Researcher: One helical arginine of RRP4, an RNA exosome subunit from Arabidopsis thaliana, meets three side chains from the CDR3 loop of our starting nanobody.

The target sequence is: MVMRKLQLPLSQTQKVRFERAIERLQSLSSSANSDASVIVTDSIPVNHDDAFLKGHGTSEVDGELLATVCGVVERVDKLVYVRTLRARYKPEVGDIVVGRVIEVAQKRWRVELNFNQDGVLMLSSMNMPDGIQRRRTSVDELNMRNIFVEHDVVCAEVRNFQHDGSLQLQARSQKYGKLEKGQLLKVDPYLVKRSKHHFHYVESLGIDLIIGCNGFIWVGEHVEVRDPMAIDDQKDEEMISSSSTGKEQSHIPLETRQTICRIGNAIRVLSNLGFTVTLEVIMETVNLSNSKNIDIHDMLGSEFHVVVAENEAERRRTKRKK

The starting binder is: QVQLVESGGGLVQAGGSLRLSCAASGRTFSYYGMAWFRRAPGKEREFVAAITWSGDSTYYTDSVKGRFTISRDHAKNTVSLQMNSLRPEDTAVYYCAAQSYWLFDYSEYDYWGQGTRVTVSA

Computed backbone of the complex, before any changes:
């Protein structure tokens, strides 16, 4: 049995509490939301009407199949097993991803995605800043650095696989593009489940949360999606002032910065513990930090990790099967 | 209150290397995002590199990617900037800065050091 180890100093009482929480999680069933990823003690959905065989990384407790290791559930005929995930992102067409620009090349950007090859975003595969569909020109190629430069964080969609195995990305919707004034969090891809909703707006806090299928997560100040019909009066200013506008608008209220950091630290703690990262679990962890009066700076400490593990064990205990 | 003190600046020939160090006072150093900025003569201060308080993410301005490496040592309360393949345009006063609530592409920093001069001769 292989478990993710915390590299935090624990006091003797914290160690006992943590071990008890982990043991309880291992003994309890939990609702798995997909076949893609599980953590230790997650329930693995099976059709109880059909026969199945327990494979590596699974154990049956009280009529439920549980994961005994972290990884991805795989099903081959009747066999159900967990393949351990220390692997990079495994792309699927249509995945929403978050990445970092690593190269501005001719007619394209290379984007790091935690994949064994880079993503490629072609100039032709994105909306032009002015919103007008037109042929790309040599002037557009010379101005690519006005759109993205190296270091920029971007959101895109996996369009296809290129012949050499690299990912072809696209950003043809207003929800894709450059991400600014936030934090990029990198978690193991198996902690993220594919869903219909990877873009989240937490309206009460003014925060955008983008959970990339590649395990890259963005938390930032909310940015209104621009209506393409509203660009007429601002067209020239947008082309000229994009970088300077960002520079002059870089101030973020302290409360917003604190909120982004608290959410980011919640994600870091969940990742360290090997828990699935969803909007619900993230916000529960944030609320827990507030209810326990844990300062943002103390969230990465040993006590809060123990508190989160204990809370997850209790949450799963109170969850009822059918 | 956090106080930041830079060291390691000096004169170096183009292509050479320097390692800057920033010592921080205060128990909260481990909880600050740290950055290096630089100011060339006659220019505004510009971002160079940043590292999160956990050390799990680093960020670099384009002109230094692949040449500079930011790192931190929690036991010694220091952050370092390893500068390799130095160029004359890297000549500047380098400042260590700390941000209590670090955000990508956000230029407001709460605490600043006095700066250390780096001169790269042709």
């Amino acid at each position: 049995m292989v478990m993710r180890k915390l590299q935090l100093p624990l006091s003797q009482t914290q160690k006992v509490r943590f071990e008890r929480a982990i043991e309880r999680l291992q003994s309890l069933s939990s609702s798995a939301n997909s076949d893609a990823s599980v953590i230790v003690t997650d329930s693995i959905p099976v059709n109880h009407d059909d026969a199945f065989l327990k494979g590596h990384g699974t154990s049956e407790v009280d009529g439920e199949l549980l994961a005994t290791v972290c990884g991805v559930v795989e099903r081959v005929d009747k066999l159900v097993y967990v393949r351990t995930l220390r692997a990079r992102y495994k792309p699927e067409v249509g995945d929403i991803v978050v990445g970092r620009v690593i190269e501005v090349a001719q007619k394209r950007w290379r984007v790091e995605l935690n994949f064994n090859q880079d993503g490629v975003l072609m100039l032709s595969s994105m909306n032009m800043p002015d919103g007008i569909q037109r042929r790309r020109t040599s002037v557009d190629e010379l101005n690519m650095r006005n759109i993205f430069v190296e270091h920029d964080v971007v959101c895109a969609e996996v369009r296809n696989f290129q012949h050499d195995g690299s990912l072809q990305l696209q950003a043809r919707s207003q929800k894709y593009g450059k991400l600014e004034k936030g934090q990029l969090l990198k978690v193991d891809p198996y902690l993220v489940k594919r869903s219909k909703h990877h873009f989240h707006y937490v309206e009460s806090l003014g925060i955008d949360l983008i959970i990339g299928c590649n395990g890259f997560i963005w938390v930032g100040e909310h940015v209104e999606v621009r209506d393409p019909m509203a660009i007429d009066d601002q067209k020239d200013e947008e082309m000229i002032s994009s970088s300077s506008t960002g520079k002059e608008q870089s101030h973020i209220p302290l409360e917003t910065r604190q909120t982004i950091c608290r959410i980011g630290n919640a994600i870091r703690v969940l990742s360290n513990l090997g828990f699935t990262v969803t909007l619900e679990v993230i916000m529960e962890t944030v609320n827990l930090s507030n209810s326990k009066n844990i300062d943002i700076h103390d969230m990465l400490g040993s006590e809060f990790h123990v508190v989160v593990a204990e809370n997850e064990a209790e949450r799963r205990r109170t969850k009822r099967k059918k | 209150q956090v106080q930041l003190v830079e060291s390691g600046g000096g004169l170096v020939q183009a292509g050479g290397s320097l390692r800057l160090s920033c010592a921080a006072s205060g128990r909260t150093f481990s909880y600050y995002g740290m950055a290096w900025f630089r100011r060339a003569p006659g220019k505004e201060r510009e971002f160079v590199a940043a590292i999160t308080w956990s050390g799990d993410s680093t960020y670099y301005t384009d002109s230094v990617k692949g040449r500079f490496t930011i790192s931190r040592d929690h036991a010694k309360n220091t952050v370092s900037l390893q500068m390799n393949s130095l160029r004359p345009e890297d000549t500047a006063v380098y400042y260590c800065a700390a941000q209590s609530y670090w955000l990508f592409d956000y230029s407001e920093y709460d605490y600043w050091g006095q700066g250390t001069r780096v001169t790269v001769s042709a």

Modeller: Every structure and outcome here is a computed prediction, with no assay behind it. That arginine is Arg257, and the binder's Tyr101, Leu103 and Tyr106 lie against it. Binder Phe104 reaches the target's Val153 and Trp218, and forms backbone hydrogen bonds with its Lys181 and Gly182. Mutations are always in the binder, and the parent is the best design so far.

Researcher: What does Ser100Pro do? That CDR3 serine has no lasting target contact.

Modeller: It is strongly disfavored by the calculation, and no reliable binding arrangement emerges. Contacts don't explain this, though proline may bend the loop unhelpfully in this particular sequence.

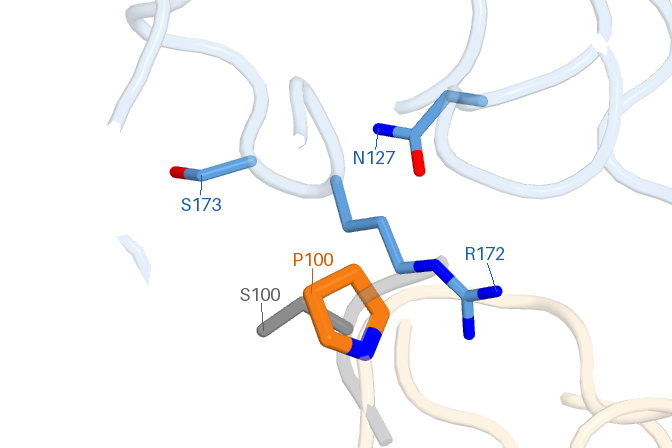
Ser100Pro, with the old binder overlaid on the new pose, shows the old side chain in gray, the new in orange, and target Asn127, Arg172 and Ser173 in blue. Each close-up shows one of several predicted models, with close polar atoms joined by dashes; the discussion ignores those that don't recur across predictions.

Researcher: And Tyr59Phe + Tyr106Pro? Tyr59 in CDR2 rests on target Arg100 and His151, and Tyr106 on target His251, Ile252 and Arg257.

Modeller: The calculation heavily disfavors the pair, and the binder's placement becomes uncertain. Losing the Tyr106 ring is a plausible cause, but neither mutation is isolated.

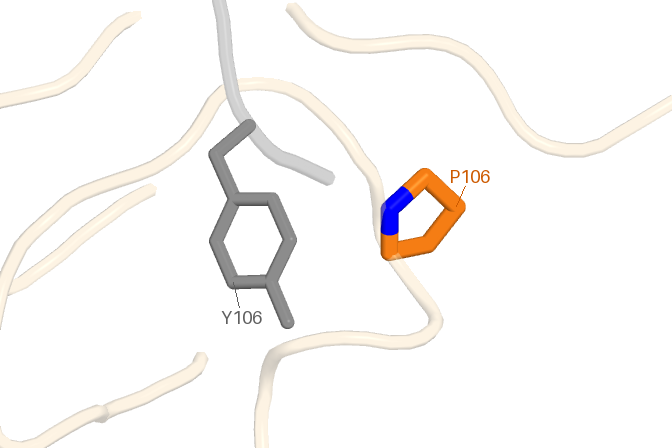
Tyr106Pro is shown with the old binder overlaid on the new pose and no target residue near enough to draw.

Researcher: What about Thr52Ser, at a CDR2 position with no stable target partner?

Modeller: The calculation is indifferent, so the parent stays. Serine finds no partner either, and contact gains and losses elsewhere seem to balance.

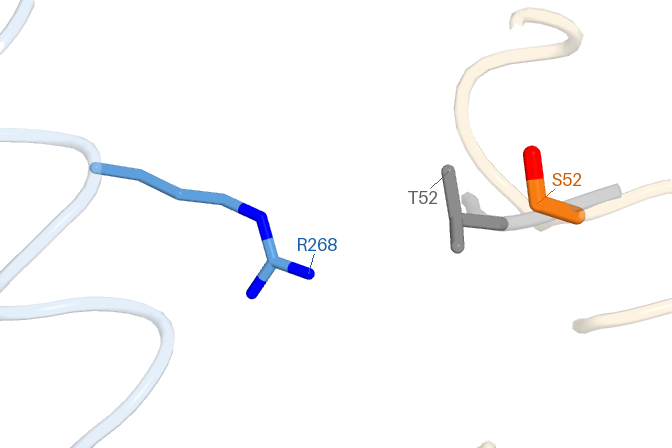
Thr52Ser is shown with target Arg268.

Researcher: Take Ser57Tyr + Ser100Pro + Asp105Gly. Neither serine holds the target, while Asp105 in CDR3 sits near target Glu180.

Modeller: Strongly favored by the calculation, this mutant becomes the parent. Tyr57 in CDR2 lies against target Arg100 and His151, hydrogen-bonding to the arginine. Gly105 removes a likely repulsion between acids. Target Arg257 gains a hydrogen bond from the Pro100 backbone and a salt bridge from binder Asp110. No single mutation can take the credit, and proline's effect evidently depends on its company.

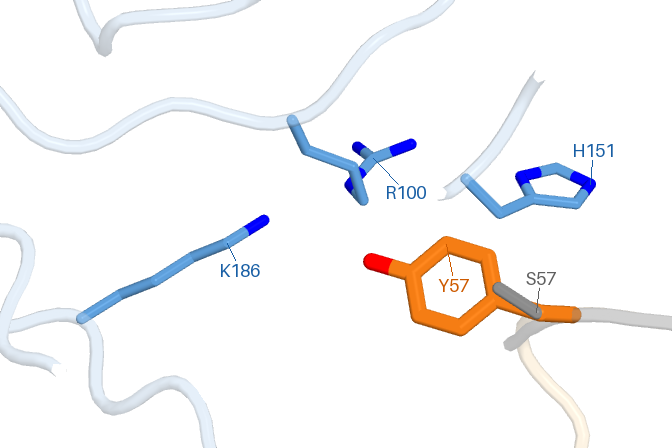
Ser57Tyr is shown with target Arg100, His151 and Lys186, the old binder overlaid on the new pose.

Researcher: How does Tyr31Glu + Tyr57Ser fare? Tyr31 in CDR1 now touches target Cys261 and hydrogen-bonds to Asn265, and Tyr57 has the contacts you just described.

Modeller: It is disfavored by a wide margin, with no dependable pose. Removing two aromatic contacts at once probably leaves CDR3 poorly supported.

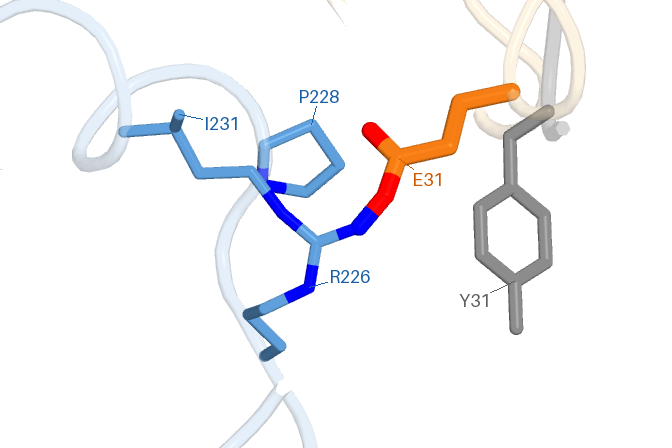
Tyr31Glu is shown with target Arg226, Pro228 and Ile231, the old binder overlaid on the new pose.

Researcher: Suppose those same tyrosines change in Tyr31Glu + Gly33Ala + Tyr57Ser. Gly33 in CDR1 makes no regular contact.

Modeller: That is probably disfavored, and the parent stands. The binder shifts, none of the new residues engages the target, and binder Tyr59 leaves target His151. The missing rings again seem the likeliest cause.

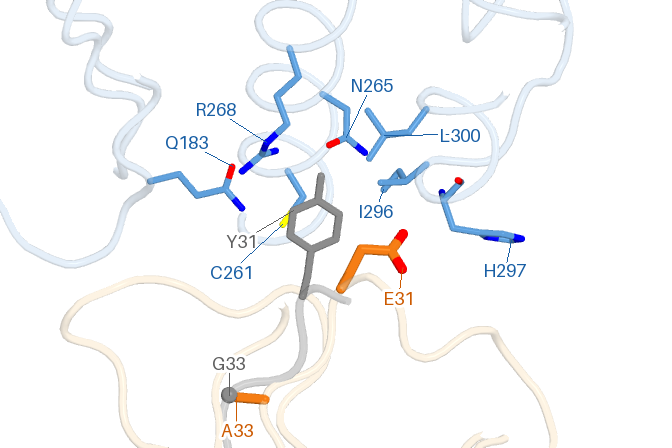
Tyr31Glu + Gly33Ala is shown with target Gln183, Cys261, Asn265 and His297.

Researcher: What of Thr52Asp + Trp53Asp + Tyr57Glu + Tyr111Ser? Tyr57 holds target Arg100 and His151, and Trp53 in CDR2 only grazes target Arg268. Thr52 and CDR3's Tyr111 lack steady partners.

Modeller: The calculation greatly favors it, making it the parent. Glu57 forms a salt bridge with target Arg100, while the other three make no lasting contact. Binder Arg27 also pairs with target Asp298, and binder Lys65 is no longer close to the like charge of target Arg145. Better charge matching may be the reason, but the gain belongs to the set.

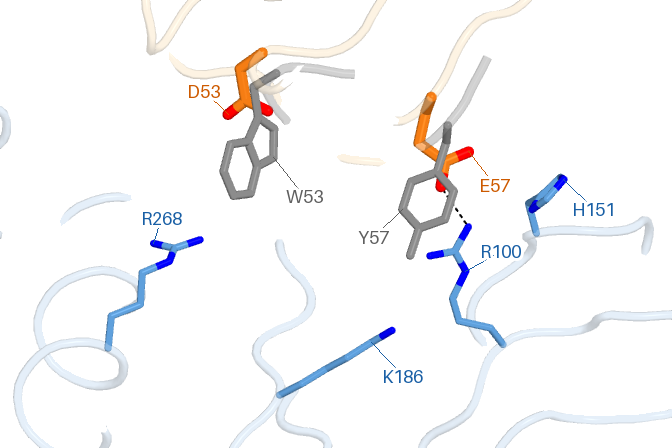
Tyr57Glu + Trp53Asp is shown with target Arg100, His151, Lys186 and Arg268.

Researcher: Then Asp52Ser + Asp53Glu + Glu57Tyr? The aspartates are unpartnered, and Glu57 has that salt bridge.

Modeller: This one is sharply disfavored. Glu53 gains a salt bridge to target Arg268, and Tyr57 rests on Arg100. However, binder Arg27 loses its bridge, and binder Tyr31 lets go of target Cys261 and Asn265. Those CDR1 losses may outweigh the local gains.

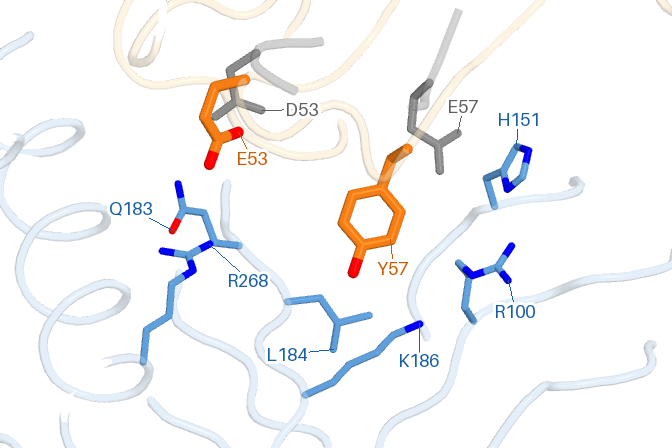
Glu57Tyr + Asp53Glu is shown with target Arg100, His151, Lys186 and Arg268.

Researcher: In CDR3, what about Gln99Glu + Ser107Asp? Gln99 brushes target Arg257, and Ser107 has no settled contact.

Modeller: The calculation strongly disfavors it. Neither acid finds a target partner. CDR1 rearranges toward target Asp295 and His297, giving up the same Arg27 and Tyr31 contacts, so the harm may be indirect.

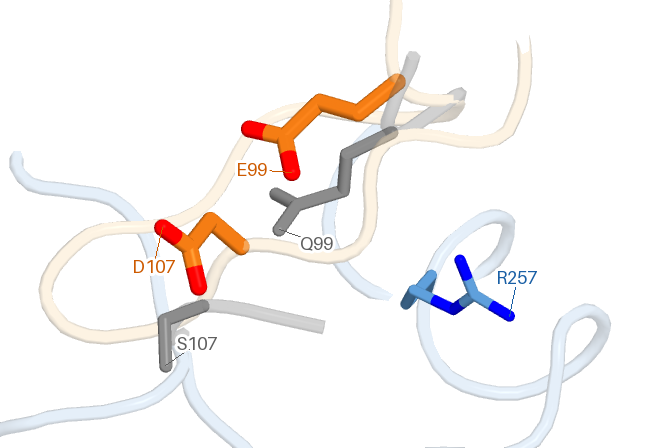
Ser107Asp + Gln99Glu is shown with target Arg257.

Researcher: Consider Asp56Glu + Glu57Tyr + Pro100Ala. Asp56 in CDR2 is now unpartnered, Glu57 pairs with target Arg100, and the Pro100 backbone bonds to target Arg257.

Modeller: It is favored by the calculation and takes over as parent. Glu56 skims target Lys186, Tyr57 covers target Arg100 and His151, and Ala100 keeps the backbone bond. Binder Tyr59 returns to His151, although Arg27 loses its bridge. Unlike the earlier Glu57Tyr mutant, this one preserves Tyr31's contacts, which may explain the difference.

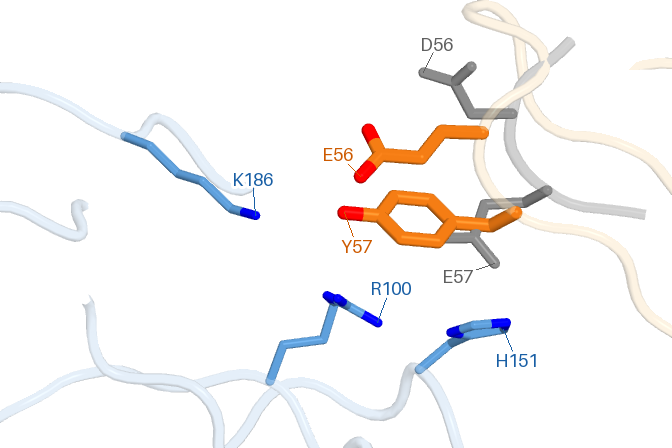
Glu57Tyr + Asp56Glu is shown with target Arg100, His151 and Lys186.

Researcher: And Asp52Ser + Glu56Asp + Ala100Ser? Asp52 has no partner, Glu56 just reaches target Lys186, and Ala100 makes that backbone bond.

Modeller: It is slightly disfavored, so the parent remains. Ser100 keeps the bond, while Ser52 and Asp56 stay clear of the target. Such small contact changes offer little explanation.

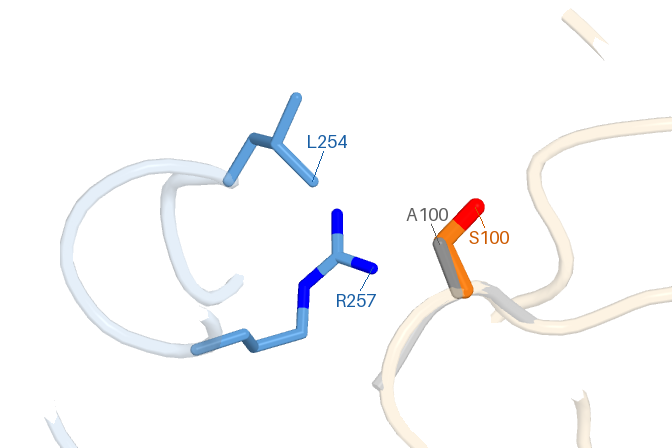
Ala100Ser is shown with target Leu254 and Arg257.

Researcher: How about Thr58Gln + Gly105Ser? Thr58 in CDR2 lightly touches target His151, as Gly105 does target Glu180 and Lys181.

Modeller: The calculation finds little difference, and the pair isn't kept. Gln58 still only grazes His151, Ser105 settles against Glu180, and binder Tyr106 picks up Lys181. Position 105 seems to accept another small, uncharged residue.

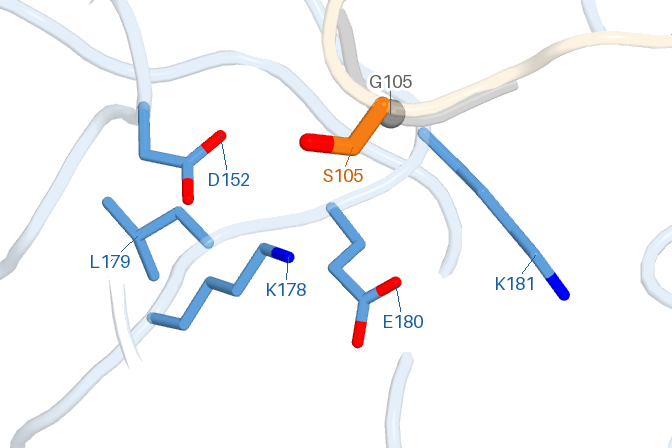
Gly105Ser is shown with target Asp152, Glu180 and Lys181.

Researcher: What does Tyr31His do? In this parent, the tyrosine lies on target Cys261 and His297 and hydrogen-bonds to Asn265.

Modeller: The calculation disfavors it. Histidine keeps both packing contacts but bonds to target His297 in place of Asn265. This suggests that the longer reach of tyrosine's hydroxyl matters here.

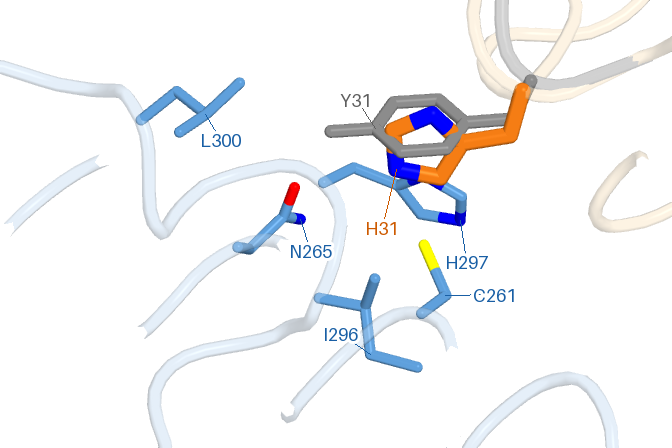
Tyr31His is shown with target Cys261, Asn265 and His297.

Researcher: And Asp52Ser alone, where the aspartate has no persistent contact?

Modeller: It is neither favored nor disfavored, so Asp52 stays. Serine makes no contact either. The slight cost of Asp52Ser + Glu56Asp + Ala100Ser therefore probably involves position 56 or 100.

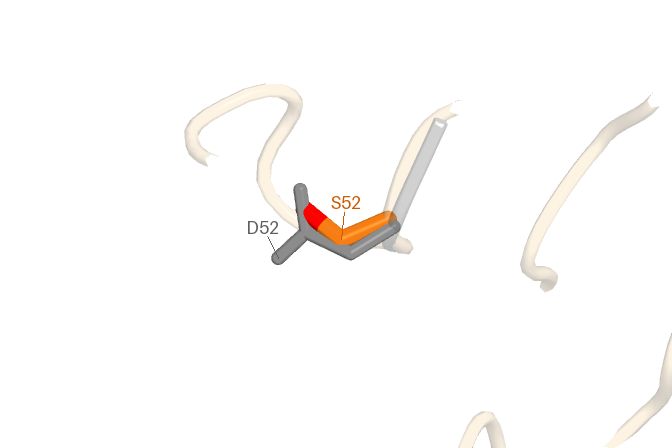
Asp52Ser is shown with no target residue near enough to draw.

Researcher: Which design is best overall?

Modeller: It is the current parent: QVQLVESGGGLVQAGGSLRLSCAASGRTFSYYGMAWFRRAPGKEREFVAAIDDSGEYTYYTDSVKGRFTISRDHAKNTVSLQMNSLRPEDTAVYYCAAQAYWLFGYSEYDSWGQGTRVTVSA

Relative to the start, it carries Thr52Asp + Trp53Asp + Asp56Glu + Ser57Tyr + Ser100Ala + Asp105Gly + Tyr111Ser. The calculation strongly favors it over that design, and its interface is predicted with confidence.

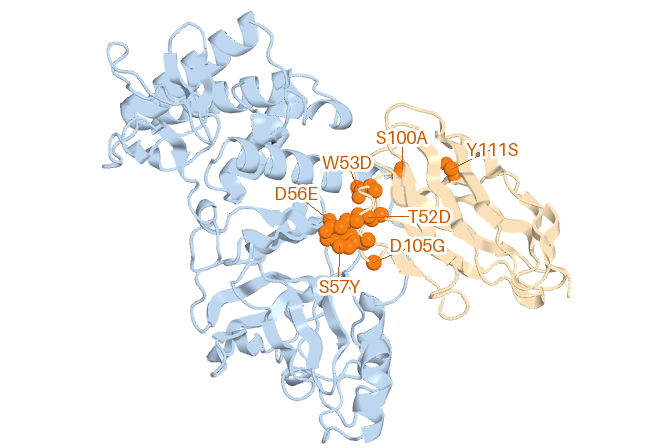
The whole final complex shows the target in pale blue, the binder in pale orange, and side chains that differ from the start as orange spheres.

Researcher: So what does this target want from a binder?

Modeller: The predictions favor an aromatic, hydrophobic CDR3. Binder Tyr101, Leu103 and Tyr106 surround target Arg257, which also bonds to the binder's Asp110 and its backbone at position 100. Binder Phe104 fits against target Val153, Leu184 and Trp218, with its backbone paired to Lys181 and Gly182. This core is inferred from contacts, since none of its aromatic or leucine residues is mutated alone.

Around it, they favor tyrosine at binder position 31, reaching target Cys261 and Asn265. Position 57 takes tyrosine or glutamate against target Arg100, depending on the accompanying mutations, and position 105 appears to suit a small, neutral residue beside target Glu180. They argue against replacing Tyr31, stripping rings from the main contacts, or adding acids at 99 and 107 together. CDR3 prolines are a context-dependent risk, and even a new salt bridge may not raise predicted affinity if CDR1 loses its hold.